# Nanobody mutations at the surface of a NifB/NifX family protein

An arginine projects from a β-strand beside the helices and loops that form this binding site. The target is a NifB/NifX family molybdenum-iron cluster-binding protein from Pseudomonadota, and the binder is a 125-residue nanobody. All structures and effects described here come from structure prediction, with no measurement of binding.

Target sequence: MMSSPDAQQIHSLQLATGERLVAVATKGNVQIDQHFGHADDFKIYAVGSNGVRYIETRVVEHYCQGGYGDEDTWAIILRALADCSALFVARIGDGPRAKLTAAGIRPIDDYPFEAIEEAIAAWHQQVATA

Starting nanobody: QVQLQESGGGLVQAGGSLRLSCTTSGFTSDDYAVSWFRQAPGEEREFVGAINVEAGITDYADSVEGRFTISRDNAKNTFYLQMNSLKTEDTAVYYCARKDIILDEENPNYGKMVWGQGTQVTVSS

Structure prediction before any mutation:
């Protein structure tokens, strides 16, 4: 049985041992500054014991467009975040929060407008002790 | 070590019902999500629904809401996708997937989606 070629090729090349992927809603690769529903893309970072590093940008469509576009938009977003453990946003509504949580993607809105790499590192330290 | 196995696919008449099963084994975490996806020939894999086990939260694609229901076995090893009022456009290979949410250094699959092999569902008119 074949696995999805898109997911295999991209993600197997980018992770070091012990790293996990997280996504960030941001315009400029500096601060967590975008509302979930208005993000055009998500910036993907790897985090592990040796720090935080940028991986790539994954393009999506606005979730808050309404109509049939919302179903297609959610599918695109979920596919873009399928290998991510968390999504950092400046703000997120209750509906999208529940959808991400159901899909096993932790929505993090605790660091609005903070520096991306510092926020990811702080979050990783908090969750590393299970 | 970790495994997911779908079963219960088959041929069913439009308007009918079918229940898929997803049996998981080899996992150690109690904090995880199970999702169902489907893929028709020539199309991209499409989200169907998900359940976060610890939070007790479910979500469904609009195209199946009200018709499909995700549930789990009391033994906690099996998840079901109950599909009612089936339509020909529901024809696809259905996959279950599991994503462990809790950070655990002994869990090599933390944060990654682990997929089953898929089961074919065909809805005839």
């Amino acid at each position: 049985m074949m696995s999805s070629p898109d997911a295999q090729q991209i993600h197997s090349l980018q992770l070091a041992t012990g790293e996990r992927l997280v996504a960030v809603a941001t315009k400029g690769n500096v601060q967590i500054d975008q509302h979930f529903g208005h993000a055009d893309d998500f910036k993907i970072y790897a985090v592990g014991s040796n720090g935080v590093r940028y991986i790539e940008t994954r393009v999506v469509e606005h979730y808050c467009q309404g109509g049939y576009g919302d179903e297609d938009t959610w599918a695109i977003i979920l596919r873009a975040l399928a290998d991510c453990s968390a999504l950092f946003v400046a703000r997120i509504g209750d509906g999208p929060r529940a959808k991400l949580t159901a899909a096993g993607i932790r929505p993090i809105d605790d660091y609005p407008f903070e520096a991306i790499e510092e926020a990811i590192a702080a979050w990783h330290q908090q969750v590393a002790t299970a | 070590q970790v495994q997911l196995q779908e079963s219960g696919g088959g041929l069913v008449q439009a308007g009918g019902s079918l229940r898929l099963s997803c049996t998981t084994s080899g996992f150690t975490s109690d904090d995880y999500a199970v999702s169902w996806f489907r893929q028709a020939p020539g199309e991209e894999r499409e989200f169907v629904g998900a359940i976060n086990v610890e939070a007790g939260i479910t979500d469904y694609a609009d195209s199946v809401e009200g018709r499909f229901t995700i549930s789990r076995d009391n033994a906690k090893n099996t998840f079901y996708l109950q599909m009612n009022s089936l339509k020909t456009e529901d024809t696809a290979v259905y996959y279950c997937a599991r994503k462990d949410i809790i950070l655990d250094e002994e869990n090599p699959n933390y944060g990654k989606m682990v997929w089953g092999q898929g089961t074919q569902v065909t809805v005839s008119s």

Numbering runs sequentially along each chain and follows no antibody scheme. In the starting model, the arginine, target R20, meets N107 and Y110 of CDR3. CDR2 lies against target K99, T101 and A102, while framework residues contact target W74, L78 and R79. Each nanobody mutant is built on, and compared with, the reference: the best design so far, initially the starting sequence.

## I101→Y

The I101→Y mutant is predicted to bind more weakly and is set aside. The CDR3 isoleucine rests against target G104, a loop residue with no side chain. A tyrosine ring may be too bulky so near the backbone, but the mutant cannot be placed reliably enough to tell.

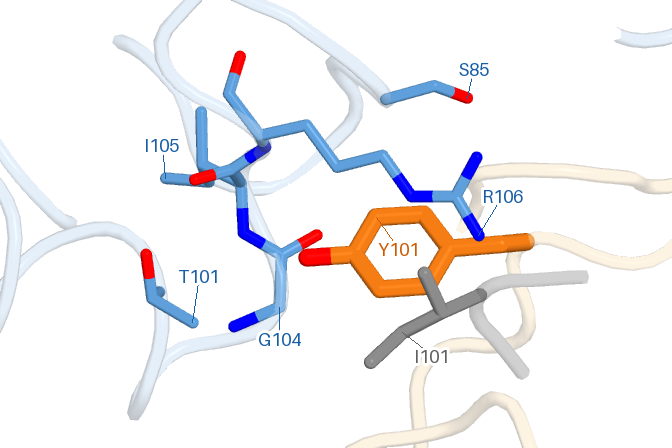
I101→Y near target G104, I105 and R106, with the old side chain gray, the new one orange and target residues blue. Each close-up shows one of several predicted models, with close polar atoms joined by dashes; the text counts only contacts that most of the models share.

## L103→D and Y110→D

Together, L103→D and Y110→D raise predicted affinity, and the mutant becomes the reference. CDR3 position 103 touches target V127 as either leucine or aspartate. At 110, tyrosine lies against target R20 with a backbone hydrogen bond, whereas aspartate forms a salt bridge to it. Charge pairing is a plausible source of the gain, although this mutant does not separate the two mutations.

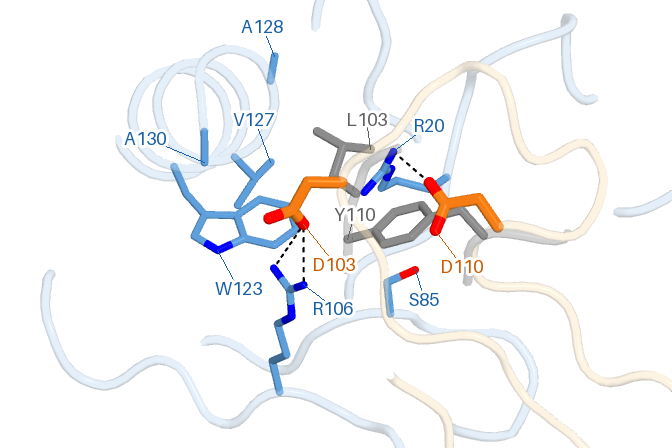
L103→D and Y110→D with target R20, W123 and V127.

## D103→Y

Predicted affinity rises with D103→Y, which is carried forward. The aspartate contacts only target V127. Tyrosine spreads across target R20, H124, V127 and A128 and hydrogen-bonds to H124. This helical patch probably suits a broad ring with a polar tip better than a short carboxylate, which is costly to withdraw from water.

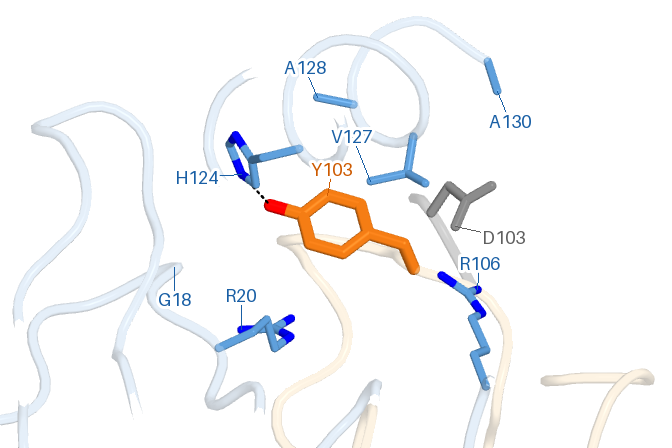
D103→Y with target R20, H124, V127 and A128.

## N52→V and G111→P

Combining N52→V with G111→P makes predicted binding much weaker, and neither is kept. In CDR2, N52 sits against target T101 and A102 and hydrogen-bonds to the T101 backbone, which a valine side chain cannot do. In CDR3, G111 skims the target's A82–S85 loop, and proline would restrict the nanobody backbone there. Either could be responsible, as no dependable complex emerges.

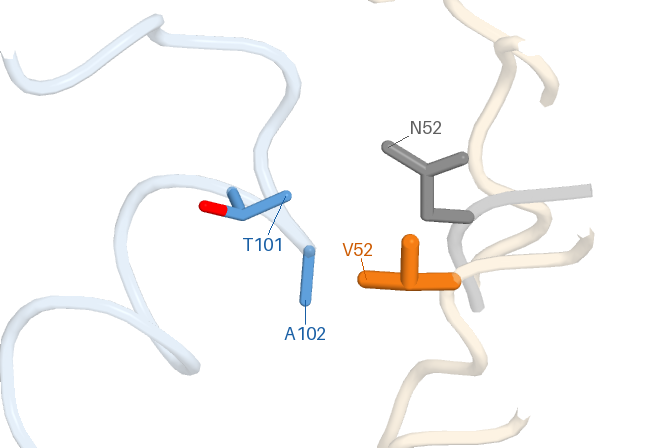
N52→V beside target T101 and A102.

## E105→R and G111→L

With E105→R and G111→L, predicted affinity falls steeply, so the reference stands. CDR3 residue E105 only grazes target R20, but arginine would bring a like charge near it. Leucine adds bulk where G111 passes the target's A82–S85 loop. Repulsion and crowding are both possible, and the mutant's uncertain placement leaves the cause open.

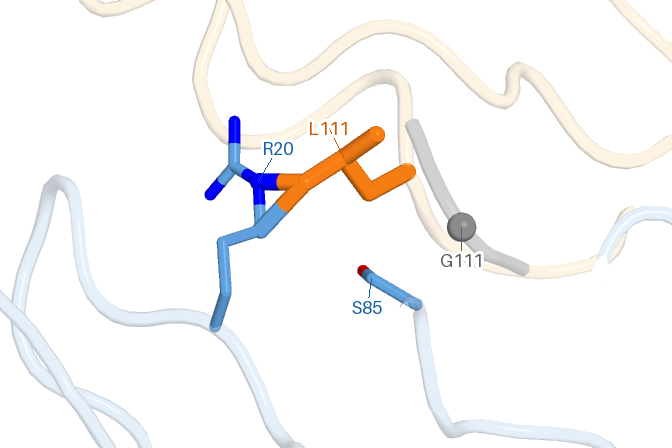
G111→L near target R20 and S85.

## I101→D

The I101→D mutant is predicted to bind far more weakly and is dropped. In the reference, I101 contacts target G104 and R106, with a backbone hydrogen bond to the latter. The aspartate mutant has no well-defined binding mode, despite the nearby positive charge. Since tyrosine also loses ground here, the position appears to prefer a nonpolar side chain of moderate size.

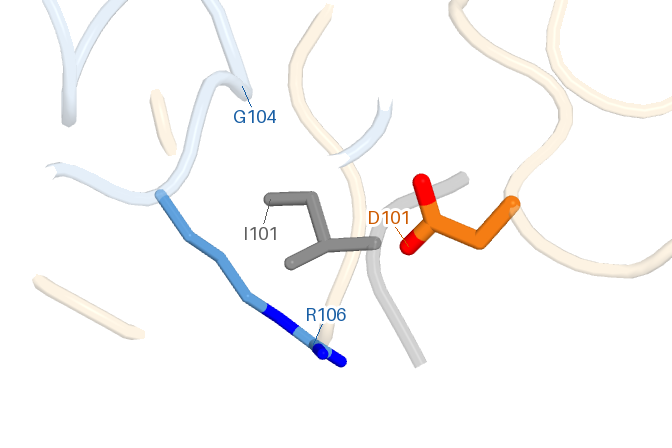
I101→D superimposed on the reference pose, with target G104 and R106.

## D59→P

D59→P causes a large fall in predicted affinity and is not retained. This CDR2 aspartate lies against target K99 and forms a salt bridge with it. Proline removes the charge and may also distort the local backbone. Without a trustworthy model of the mutant complex, these effects cannot be told apart.

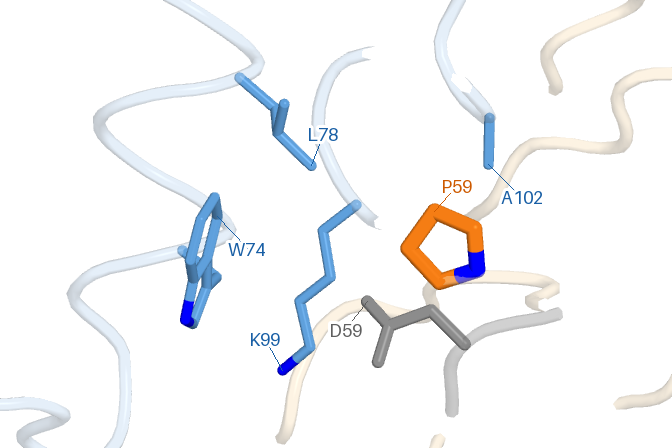
D59→P with target W74, L78, K99 and A102.

## D110→F

Predicted binding is weaker for D110→F, so the aspartate stays. Its salt bridge to target R20 disappears, and the nanobody adopts a different orientation in which phenylalanine meets target L15. The new hydrophobic contact apparently fails to repay the loss, supporting a role for the charge pair.

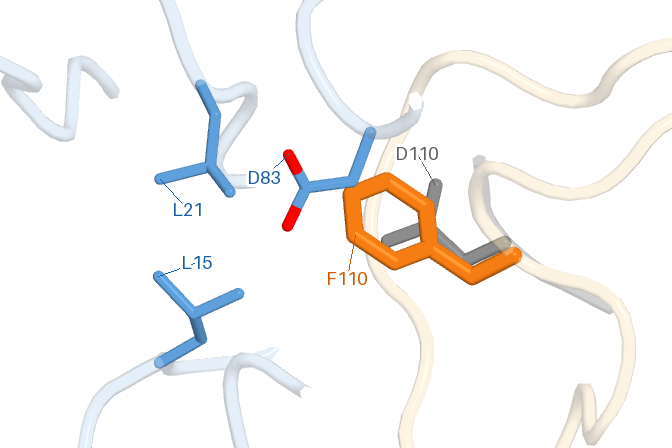
D110→F with target L15, L21 and D83, the reference nanobody superimposed on the mutant pose.

## N52→Y and N107→Q

The mutant carrying N52→Y and N107→Q is predicted to bind more weakly, leaving the reference unchanged. The nanobody docks differently: Y52 touches target A103, replacing the asparagine's contacts with T101 and A102, including its hydrogen bond. In CDR3, N107 has a backbone hydrogen bond to target R20, whereas Q107 finds no consistent partner. Both side chains grow, and either might disturb the fit.

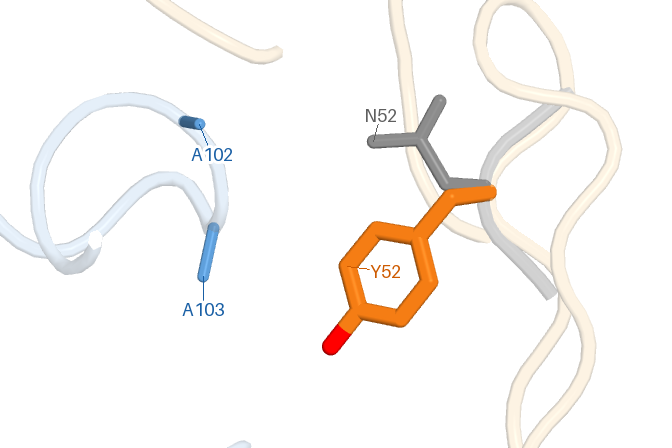
N52→Y with target A102 and A103, the reference nanobody overlaid on the mutant pose.

## I102→G

The I102→G mutant is predicted to bind more tightly and becomes the reference. Both residues only brush target R106, so direct contacts do not explain the gain. Elsewhere, nanobody K99 exchanges packing against target G104 for a hydrogen bond to its backbone, and nanobody A33 eases away from target A103. Glycine may give CDR3 the freedom to settle differently.

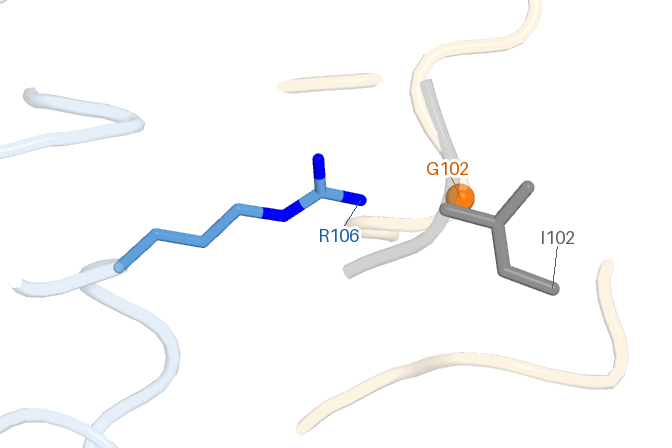
I102→G beside target R106.

## D110→R

Predicted affinity falls sharply with D110→R, which is discarded. The new arginine touches target G18 and R20 and hydrogen-bonds to the G18 backbone, but puts positive charge beside R20 in place of a salt bridge. Hydrogen bonds from nanobody K99 to target G104 and from nanobody D104 to R20 are lost, as is a contact between nanobody Y103 and target W123. Repulsion plausibly unsettles much of CDR3.

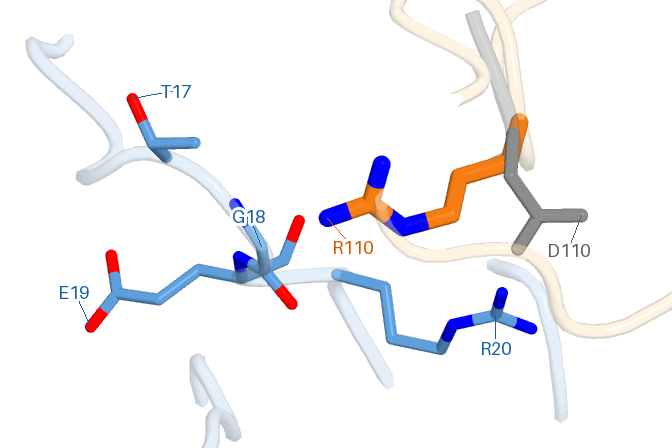
D110→R with target T17, G18, E19 and R20.

## A33→R and D110→T

Pairing A33→R with D110→T greatly weakens predicted binding, and the reference is retained. A33 in CDR1 lies at the fringe of target A102, A103 and G104, where arginine may not fit. Threonine at 110 lacks the charge needed for the salt bridge to target R20. The mutant's position on the target is unresolved, as is each mutation's share of the loss.

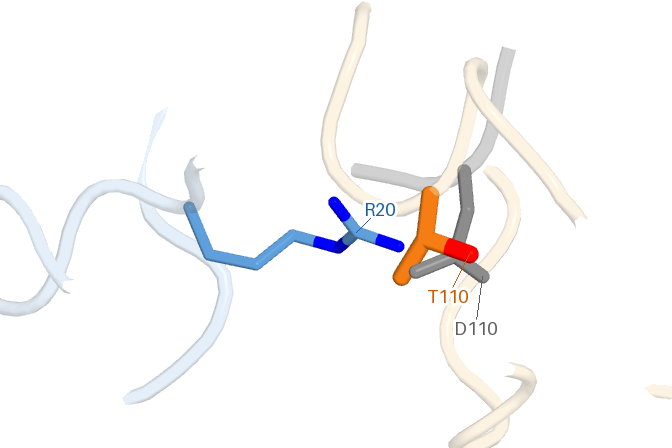
D110→T superimposed on the reference pose, with target R20.

## P108→E and D110→Y

P108→E with D110→Y lowers predicted affinity, and neither is carried forward. CDR3 position 108 has no persistent target contact before or after. The restored Y110 still lies against target R20 but cannot form a salt bridge. Nanobody I101 loses its backbone hydrogen bond to target R106, and nanobody Y103 loses its contact with target W123 and its hydrogen bond to H124. This fits a preference for aspartate at 110, though removing proline could also loosen the loop.

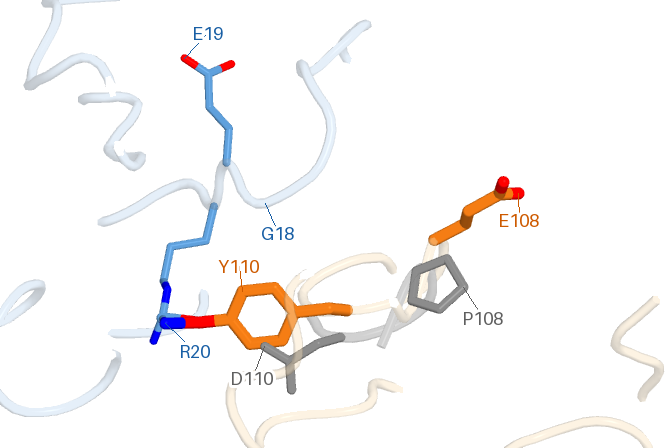
P108→E and D110→Y with target G18, E19 and R20.

## A50→M

The A50→M mutant is predicted to bind much more weakly, so alanine remains. Its methyl group in CDR2 sits directly against A102 on a target helix. Two facing alanines suggest a narrow gap that methionine would overfill, although the mutant yields no reliable structure to confirm this.

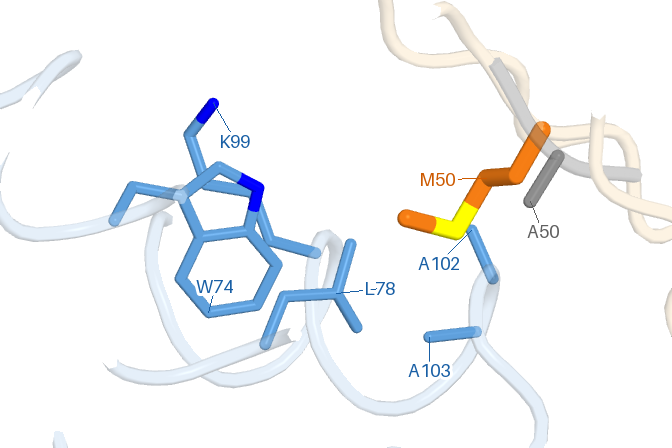
A50→M with target W74, L78, K99, A102 and A103.

## A33→Y

A33→Y brings a steep drop in predicted affinity and is rejected. The alanine makes only glancing contact with target A102, A103 and G104, and the tyrosine mutant has no convincing bound arrangement. Sparse contact need not mean spare room: a small residue here may allow the surfaces to approach.

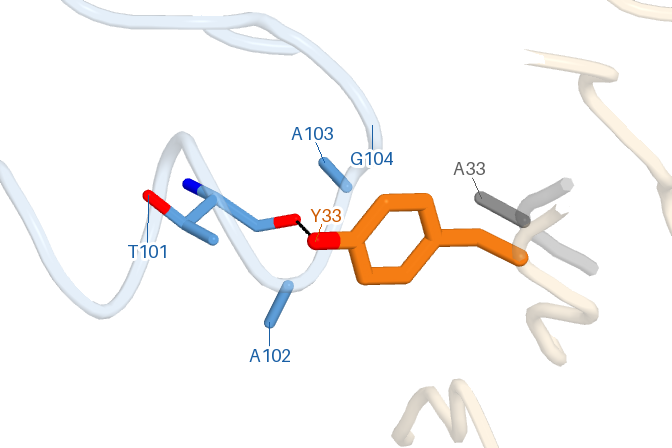
A33→Y near target T101, A102, A103 and G104.

## N107→D

Predicted affinity is essentially unchanged by N107→D, and the reference keeps asparagine. N107 now has only marginal contact with target R20, and aspartate makes no stable contact, although nanobody K99 regains packing against target G104. A negative charge seems to offer little unless it is positioned to pair with the arginine.

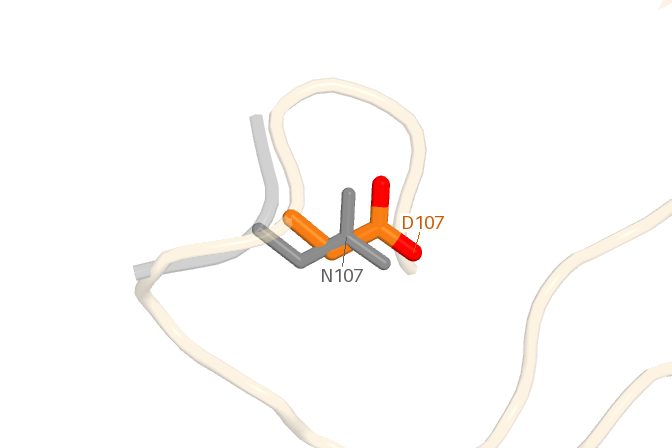
N107→D, with no target residue close enough to be drawn.

## A33→Y and D104→Q

With A33→Y and D104→Q, predicted binding is far weaker, and both are set aside. The ring again replaces a methyl group near target A102–G104, and the complex is poorly defined. CDR3 residue D104 has a backbone hydrogen bond to target R20 in the reference. Because A33→Y alone causes a large predicted loss, little can be inferred about glutamine at 104.

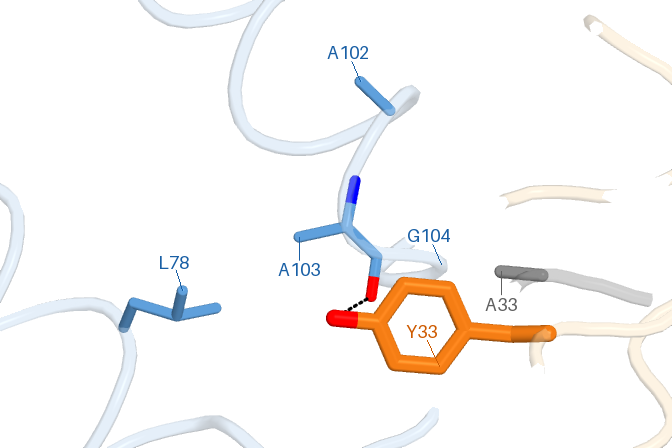
A33→Y with target L78, A102, A103 and G104.

## K99→V and G102→Q

The combination of K99→V and G102→Q lowers predicted affinity greatly and is not adopted. Nanobody K99 hydrogen-bonds to the target backbone at A82, C84 and G104, and valine has neither the reach nor the donor group to do so. Glutamine at 102, near target R106, also removes glycine's flexibility. Losing the lysine is a plausible cause, but the mutant cannot be positioned with confidence and neither mutation is isolated.

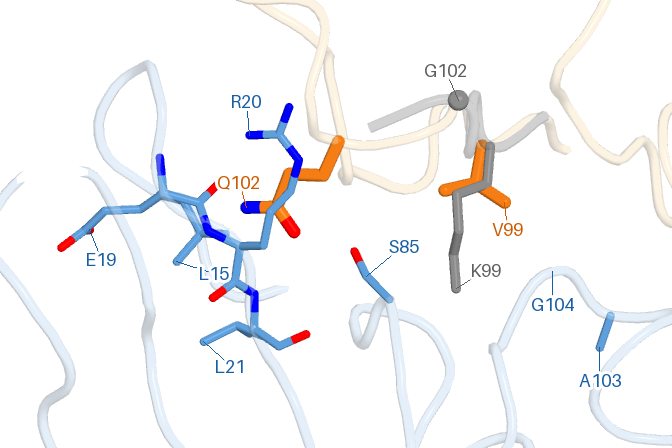
K99→V and G102→Q superimposed on the reference pose, with target R20, S85, A103 and G104.

## Final design and the preferences of the site

The best design overall carries I102→G, L103→Y (by way of aspartate) and Y110→D. It is predicted to bind far more tightly than the starting nanobody, and its interface is modelled with moderate confidence.

Final sequence: QVQLQESGGGLVQAGGSLRLSCTTSGFTSDDYAVSWFRQAPGEEREFVGAINVEAGITDYADSVEGRFTISRDNAKNTFYLQMNSLKTEDTAVYYCARKDIGYDEENPNDGKMVWGQGTQVTVSS

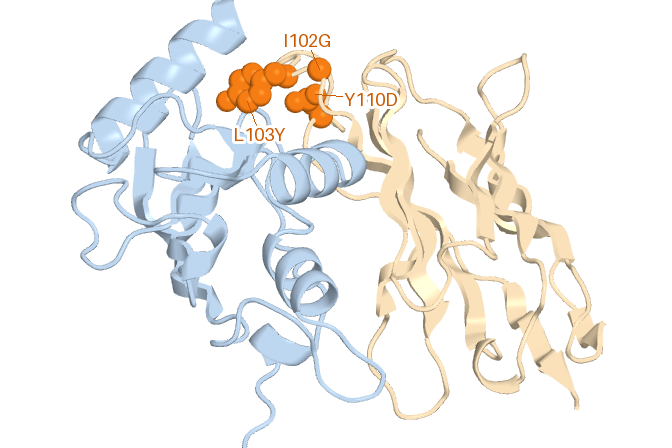
The whole final complex, with the target pale blue, the nanobody pale orange and side chains that differ from the start as orange spheres.

The predictions favor a CDR3 that meets target R20 with both a negative charge and an aromatic ring. Aspartate at 110 supplies the salt bridge, while tyrosine at 103 spans R20 and the target's helical W123, H124 and V127. They also favor a medium-sized nonpolar residue at nanobody position 101, against target G104, and glycine over isoleucine at 102.

The modelled interface retains other polar anchors: nanobody D59 pairs with target K99, while nanobody K99 and N52 hydrogen-bond to target backbone. The case for the last two rests on contacts and double mutants. Small residues are preferred at nanobody positions 33 and 50, facing the helix around target A102. Framework F37, R45 and W115 contact target I10, and framework F47 covers target W74 and L78, though these positions are untested.

The predictions argue against bulk at nanobody positions 33 and 50, tyrosine or aspartate at 101, proline at 59, and loss or especially reversal of the charge at 110. Replacing nanobody G111 also looks risky, although it is tested only alongside other mutations.